User: What chemical problem does this site pose? The target is a DUF5615 domain-containing protein from Actinomycetota.

Target sequence: MKLLVDEALQDAVAHRLTTAGHDTTHVRILGLAGHTDDEVMALAISDSRVLVTTDTDFGTILALTGAAGPSVVLLRGIGDSVDERVDALLDVLPRVEYELSEGAVVVIEPDRYRMRYLPIDDA

Starting minibinder: RPATQSDVKRLLSRNLEDAVEAGLEFVRSNGPVDYIVFLGVFDGVPVIIEFEFRRISPDVIIITARYLGRERAATLRNPTREDIEETTRRLIN

A model of the two together, with the target as the first chain:
Amino acid sequence: MKLLVDEALQDAVAHRLTTAGHDTTHVRILGLAGHTDDEVMALAISDSRVLVTTDTDFGTILALTGAAGPSVVLLRGIGDSVDERVDALLDVLPRVEYELSEGAVVVIEPDRYRMRYLPIDDA
Amino acid sequence: RPATQSDVKRLLSRNLEDAVEAGLEFVRSNGPVDYIVFLGVFDGVPVIIEFEFRRISPDVIIITARYLGRERAATLRNPTREDIEETTRRLIN
Repeated sequence: MKLLVDEALQDAVAHRLTTAGHDTTHVRILGLAGHTDDEVMALAISDSRVLVTTDTDFGTILALTGAAGPSVVLLRGIGDSVDERVDALLDVLPRVEYELSEGAVVVIEPDRYRMRYLPIDDA
Repeated sequence: RPATQSDVKRLLSRNLEDAVEAGLEFVRSNGPVDYIVFLGVFDGVPVIIEFEFRRISPDVIIITARYLGRERAATLRNPTREDIEETTRRLIN
């Protein structure tokens, strides 16, 4: 998959996902560290990447704007180590690849995940 | 060994409250569809339950359970917490 790893996750997560066969980059590598959430989302759309983050603000933005993208993978309740984050991502990403390609938000938690198609309609 | 119905019931038993809460959150939202997937391992055997919550109208939802390659569904109108819990158990049983 084409992935963009947010600054909330270590650069090493992006490297591990690349080693596992995903086309992955990190906001810091692209010189976007310290950029607004909107700028990061715009890049994910323009570069056709699924955004990987621990920041719930991205889901809130998608809900408030009613946007159809980018797709977002949110880690919640997962430990902060590179191994824990990579293990969670590599377990779940293959299960939800189609949905992420269609436009979805996937929330990964210990021993479970949640998924919603975009646009989110919480009005 | 292959995963069994007993393994699925055990996985639901551990996650019933979270499944019911997901259903209630969906009822209270206006979204058209939500999913929650539970993952477990029993005797080294992975077990998965997918719940899909789908809105047909403002008052009507379908709960679908997918497990062991099977799919079972039930339609609910204006469900209470108890309705969601009973339905969730029945779909797995």

Model: The site is an exposed strand where charged and greasy side chains sit close together, so a binder must match its backbone while accommodating both. The target's Arg112, Arg114 and Arg116 point one way, and Tyr113, Met115 and Tyr117 the other.

The starting binder lays its first strand alongside, with Tyr35, Val37 and Leu39 making backbone hydrogen bonds to the target's Met115, Tyr113 and Asp111. The binder's Asp18, Glu25 and Asp34 form salt bridges with the three arginines. All structures and binding changes here are computed, and none has been confirmed by measurement.

User: What does Arg14Glu do in the binder's first helix?

Model: Predicted binding is greatly reduced. Arg14 has no lasting contact with the target, yet with glutamate the complex cannot be modelled reliably. No lost contact explains this, though the charge reversal might disturb the binder's own helix.

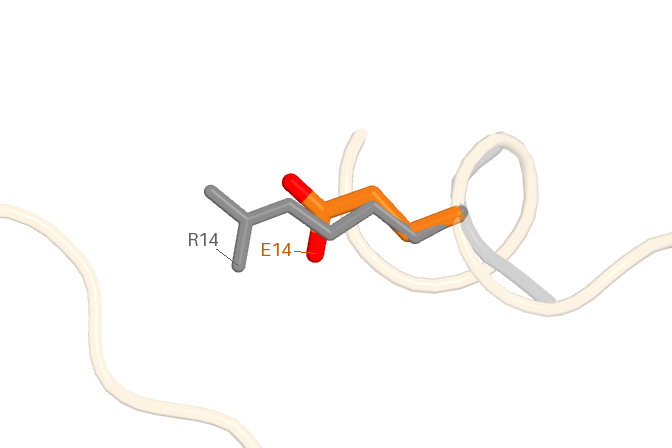
Arg14Glu overlaid on the earlier pose, with the old side chain gray and the new orange; target residues, blue in close-ups, are too distant to appear. These views use one predicted model apiece and draw its polar contacts as dashes; a bond that most other predictions lack is treated as absent in the text.

User: And Val41Arg, in the first strand?

Model: This candidate comes out ahead in the prediction and becomes the best design so far, so Arg41 carries forward. Neither valine nor arginine touches the target steadily, which leaves the gain from this long, charged side chain unexplained.

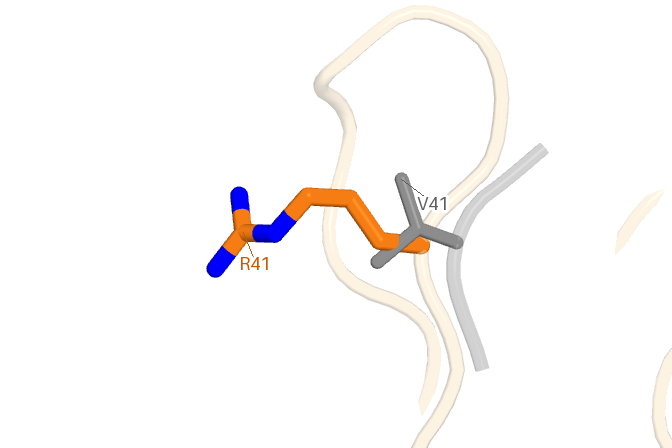
Val41Arg, with no target residue near enough to draw.

User: How does Val37Ile fare, in the middle of that strand?

Model: It falls far behind in the prediction. Like valine, isoleucine hydrogen bonds through its backbone to the target's Tyr113 and rests against that residue, but the binder shifts position. The extra carbon may not fit where the strands meet.

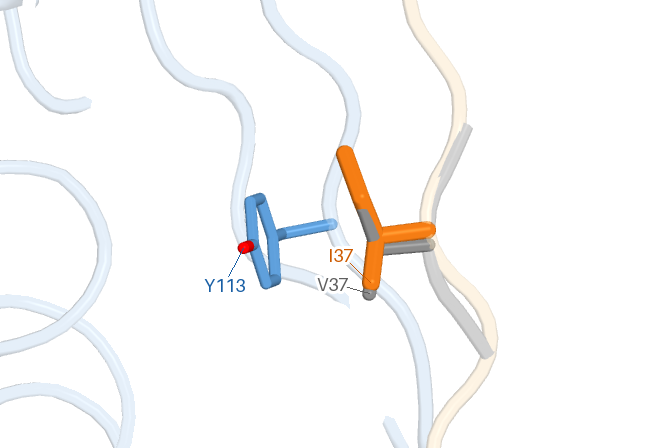
Val37Ile beside the target's Tyr113.

User: What about Val37Leu?

Model: Predicted binding drops sharply, and Val37 stays. Where valine sits against the target's Tyr113, leucine yields no dependable arrangement of the two proteins. It is as greasy as isoleucine but branches farther from the backbone, so moving the added bulk apparently does not help.

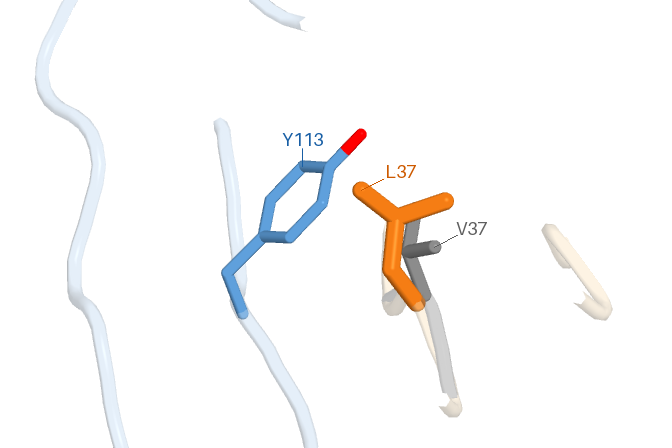
Val37Leu overlaid on the earlier pose, with the target's Tyr113.

User: What happens with Asn30Glu, in the loop before the first strand?

Model: The mutation is predicted to be very harmful. The binder's Asn30 lies against Ala123, the target's last residue, while the glutamate version has no trustworthy placement. A negative charge may be unwelcome so near the target's Asp121 and Asp122.

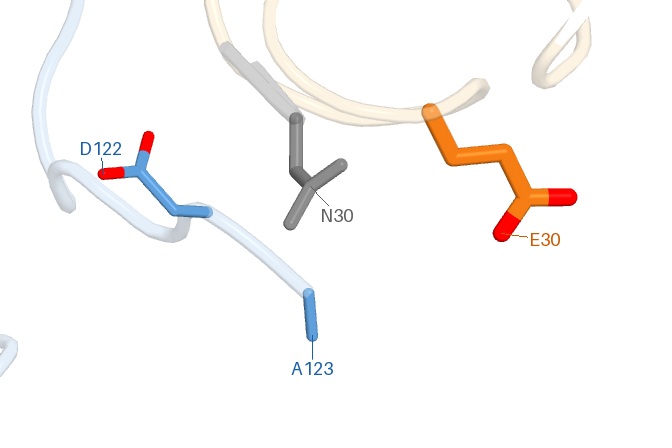
Asn30Glu overlaid on the earlier pose, near the target's Asp122 and Ala123.

User: How about Val37Lys?

Model: It comes out far behind in the prediction. Valine's fit against the target's Tyr113 gives way to an uncertain complex. Lysine brings a charge near the target's Arg95, but since uncharged replacements also do badly, its length may be trouble enough.

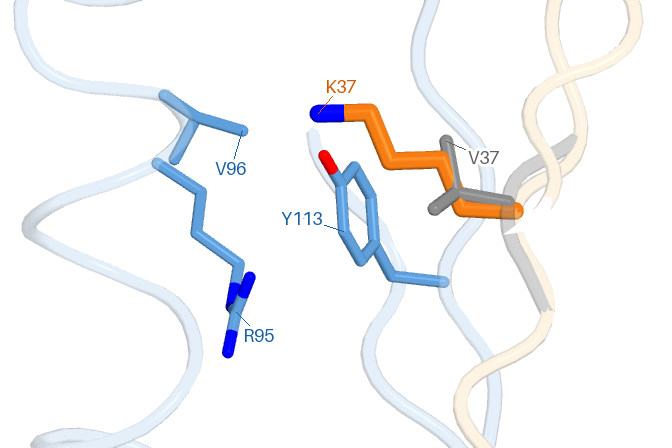
Val37Lys overlaid on the earlier pose, with the target's Arg95, Val96 and Tyr113.

User: And an aromatic ring there, with Val37Trp?

Model: Predicted binding is again much reduced. Tryptophan could in principle stack with the target's Tyr113, but no credible binding arrangement emerges. Every replacement tried here is larger than valine, which suggests that space is tight.

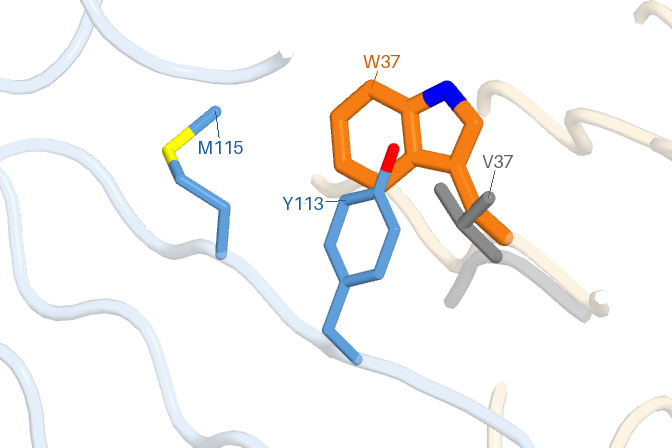
Val37Trp with the target's Tyr113 and Met115.

User: What does Asp34Ser do, near the start of the strand?

Model: It is predicted to be strongly harmful. In the best design so far, Asp34 forms its salt bridge with the target's Arg114 and leans on Arg116. Serine only grazes the target's Met115 and Arg116. A small polar group evidently cannot replace a negative charge beside these arginines.

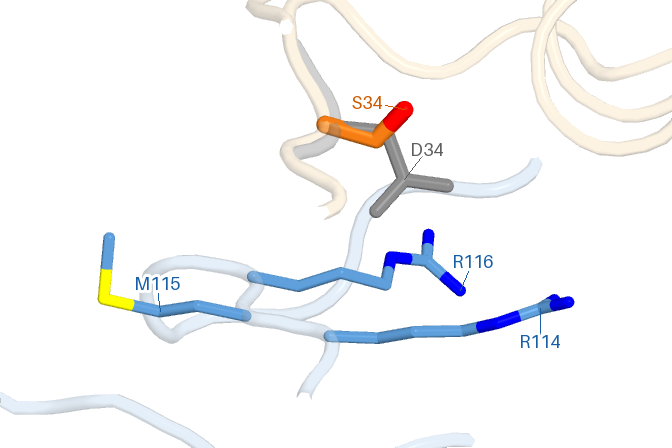
Asp34Ser with the target's Arg114, Met115 and Arg116.

User: How does Phe38Val turn out, farther along?

Model: This candidate trails by a wide margin in the prediction. The binder's Phe38 lies against the target's Arg112, whereas valine hardly reaches that residue or Asp111. Valine suits strands, but it lacks the broad aromatic face that can cover an arginine side chain.

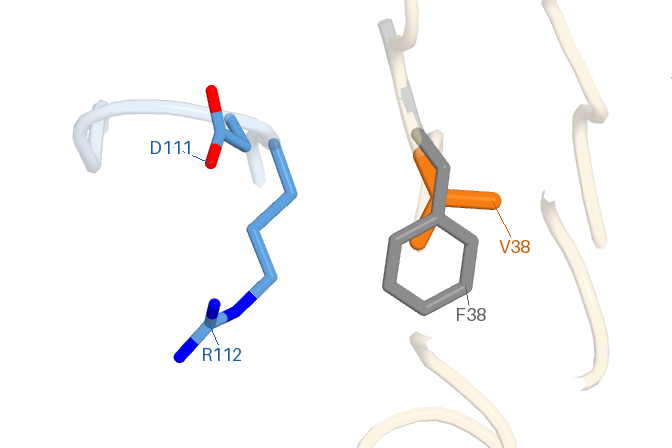
Phe38Val beside the target's Asp111 and Arg112.

User: What about Glu25Arg, in the first helix?

Model: Predicted binding is severely reduced. The binder's Glu25 forms a salt bridge with the target's Arg114, and with arginine in its place the docking becomes unreliable. The likely cause is that an attraction turns into repulsion between two positive charges.

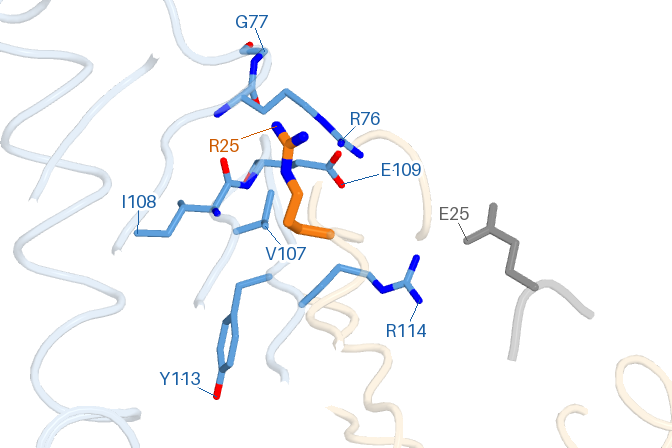
Glu25Arg overlaid on the earlier pose, with target residues including Arg76, Glu109 and Arg114.

User: And Leu39Val, in the first strand?

Model: It comes out behind in the prediction, though less dramatically. Valine keeps the backbone hydrogen bond to the target's Asp111 but loses leucine's close fit against Asp111 and Tyr113. The strands still pair, so the loss probably reflects the shorter side chain's reach.

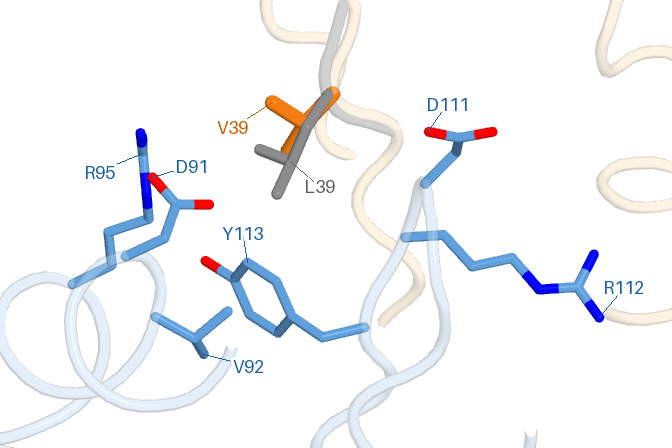
Leu39Val with target residues including Arg95, Asp111 and Tyr113.

User: What does Phe38Ile do?

Model: The prediction puts it far behind, so Phe38 stays. Isoleucine, like valine, merely brushes the target's Asp111 and Arg112, giving up phenylalanine's firm contact with the arginine. Being greasy seems insufficient here; the ring's size or flatness probably matters.

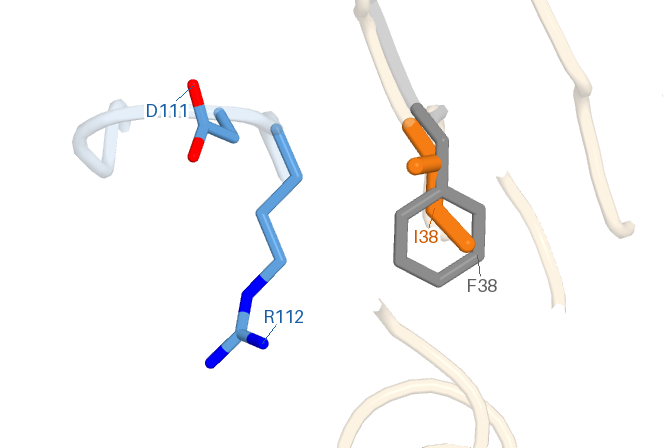
Phe38Ile beside the target's Asp111 and Arg112.

User: How does Val33Pro fare, where the strand begins?

Model: Predicted binding is reduced. In the best design so far, Val33 only skims the target's Tyr117, and proline makes similarly faint contact with Met115, Arg116 and Tyr117. That explains little, but proline's constrained backbone may suit the strand's entrance poorly.

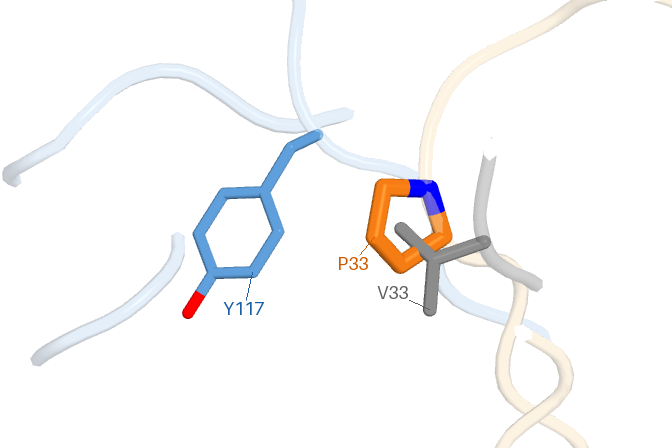
Val33Pro near the target's Tyr117.

User: What about Tyr67Phe, in the binder's third strand?

Model: Predicted binding is improved, and Phe67 joins Arg41 in the best design so far. The mutation removes a hydroxyl and keeps the ring. Neither residue has a persistent contact with the target, so any benefit is presumably indirect, perhaps through the binder's own packing.

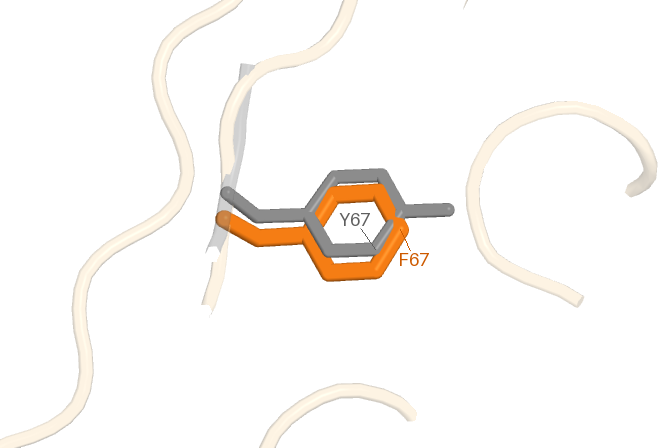
Tyr67Phe, with no target residue close enough to show.

User: And Thr88Val, in the second helix?

Model: It is predicted to be harmless but no better, so Thr88 remains. Swapping hydroxyl for methyl preserves the shape, and neither residue engages the target consistently. Elsewhere, the binder's Val33 loses contact with the target's Tyr117 at no apparent cost.

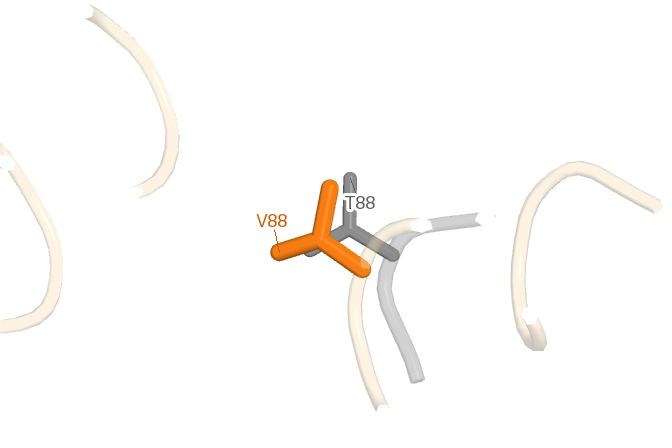
Thr88Val, with no target residue within drawing range.

User: What happens with Ile48Thr, in the second strand?

Model: The mutation is predicted to be helpful, and the best design so far now carries Thr48 with Arg41 and Phe67. Both isoleucine and threonine make only glancing contact with the target's Arg95. Meanwhile, the binder's Leu39 gains contact with the target's Tyr113, and Val33 loses its contact with Tyr117. A smaller, polar side chain may suit the nearby arginine or let the strand settle differently, but neither explanation is established.

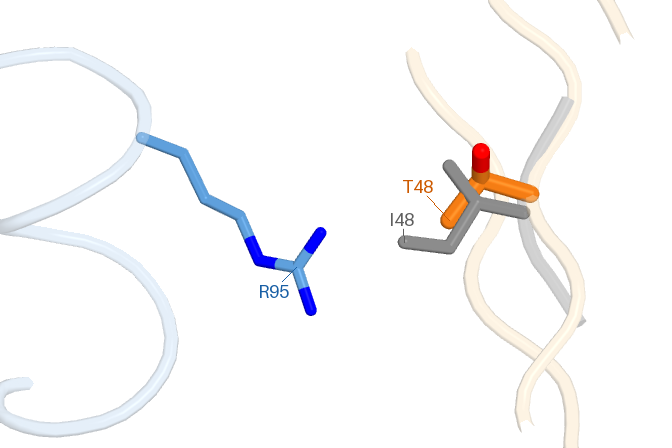
Ile48Thr near the target's Arg95.

User: How does Tyr35Ile do, back in the first strand?

Model: Predicted binding is essentially unchanged, and Tyr35 is kept. Isoleucine preserves both the backbone hydrogen bond and the snug contact with the target's Met115, while losing tyrosine's contact with Tyr117. That contact between rings therefore looks dispensable.

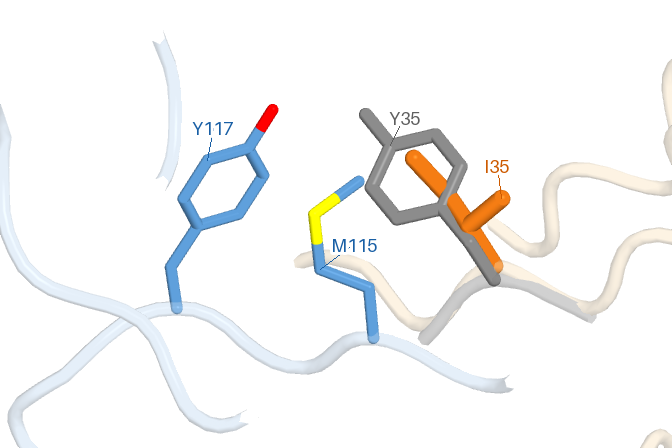
Tyr35Ile with the target's Met115 and Tyr117.

User: And Tyr35Arg?

Model: It comes out level in the prediction, so it is not carried forward. Arginine also hydrogen bonds through its backbone to the target's Met115 and lies against it, and it trades the Tyr117 contact for a salt bridge with the target's Glu99.

Other contacts rearrange too. The binder's Asn30 moves against the target's Asp121 and takes over the backbone hydrogen bond from Gly31. The binder's Val33 regains the target's Tyr117, while Leu39 loses Tyr113. These changes may offset the new salt bridge, or it may simply contribute little.

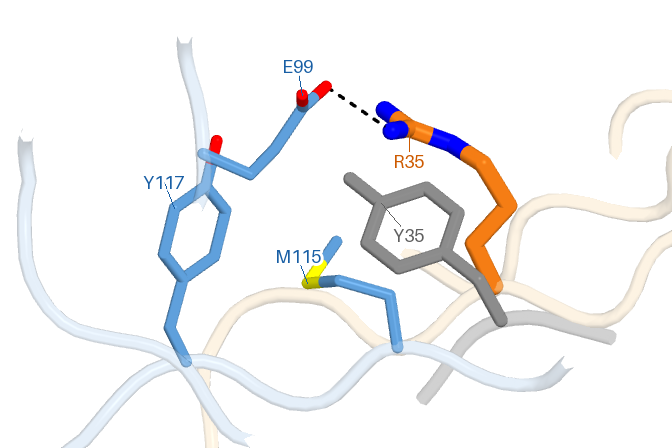
Tyr35Arg with the target's Glu99, Met115 and Tyr117.

User: Which design is best overall?

Model: The one combining Val41Arg, Tyr67Phe and Ile48Thr. It comes out far ahead of the start in the prediction, and its interface is modelled with confidence.

Final sequence: RPATQSDVKRLLSRNLEDAVEAGLEFVRSNGPVDYIVFLGRFDGVPVTIEFEFRRISPDVIIITARFLGRERAATLRNPTREDIEETTRRLIN

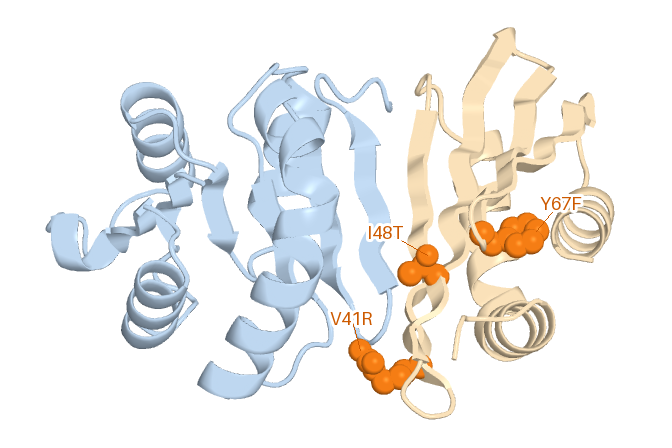
The whole final complex, with the target pale blue, the binder pale orange and the side chains that differ from the start as orange spheres.

User: What does this target want from a binder?

Model: The predictions favor a strand that pairs with the target's Asp111, Tyr113 and Met115 through binder positions 39, 37 and 35. Position 37 favors compact valine over every larger residue tried, and position 39 favors leucine's reach over valine. Position 35 accepts tyrosine, isoleucine or arginine, all of which keep contact with the target's Met115.

On the arginine face, the predictions favor an aromatic ring at binder position 38 against the target's Arg112, and acids at positions 25 and 34 for Arg114 and Arg116. The binder's Asp18 also pairs with Arg112, and Ile36 rests against Arg114, though neither is varied here. Outside the main contacts, Arg41, Thr48 and Phe67 are favored for reasons that remain uncertain.

The changes to avoid, by these predictions, are added bulk at binder position 37, smaller branched residues at 38 or 39, loss of the acid at 25 or 34, proline at 33, and glutamate at 14 or 30.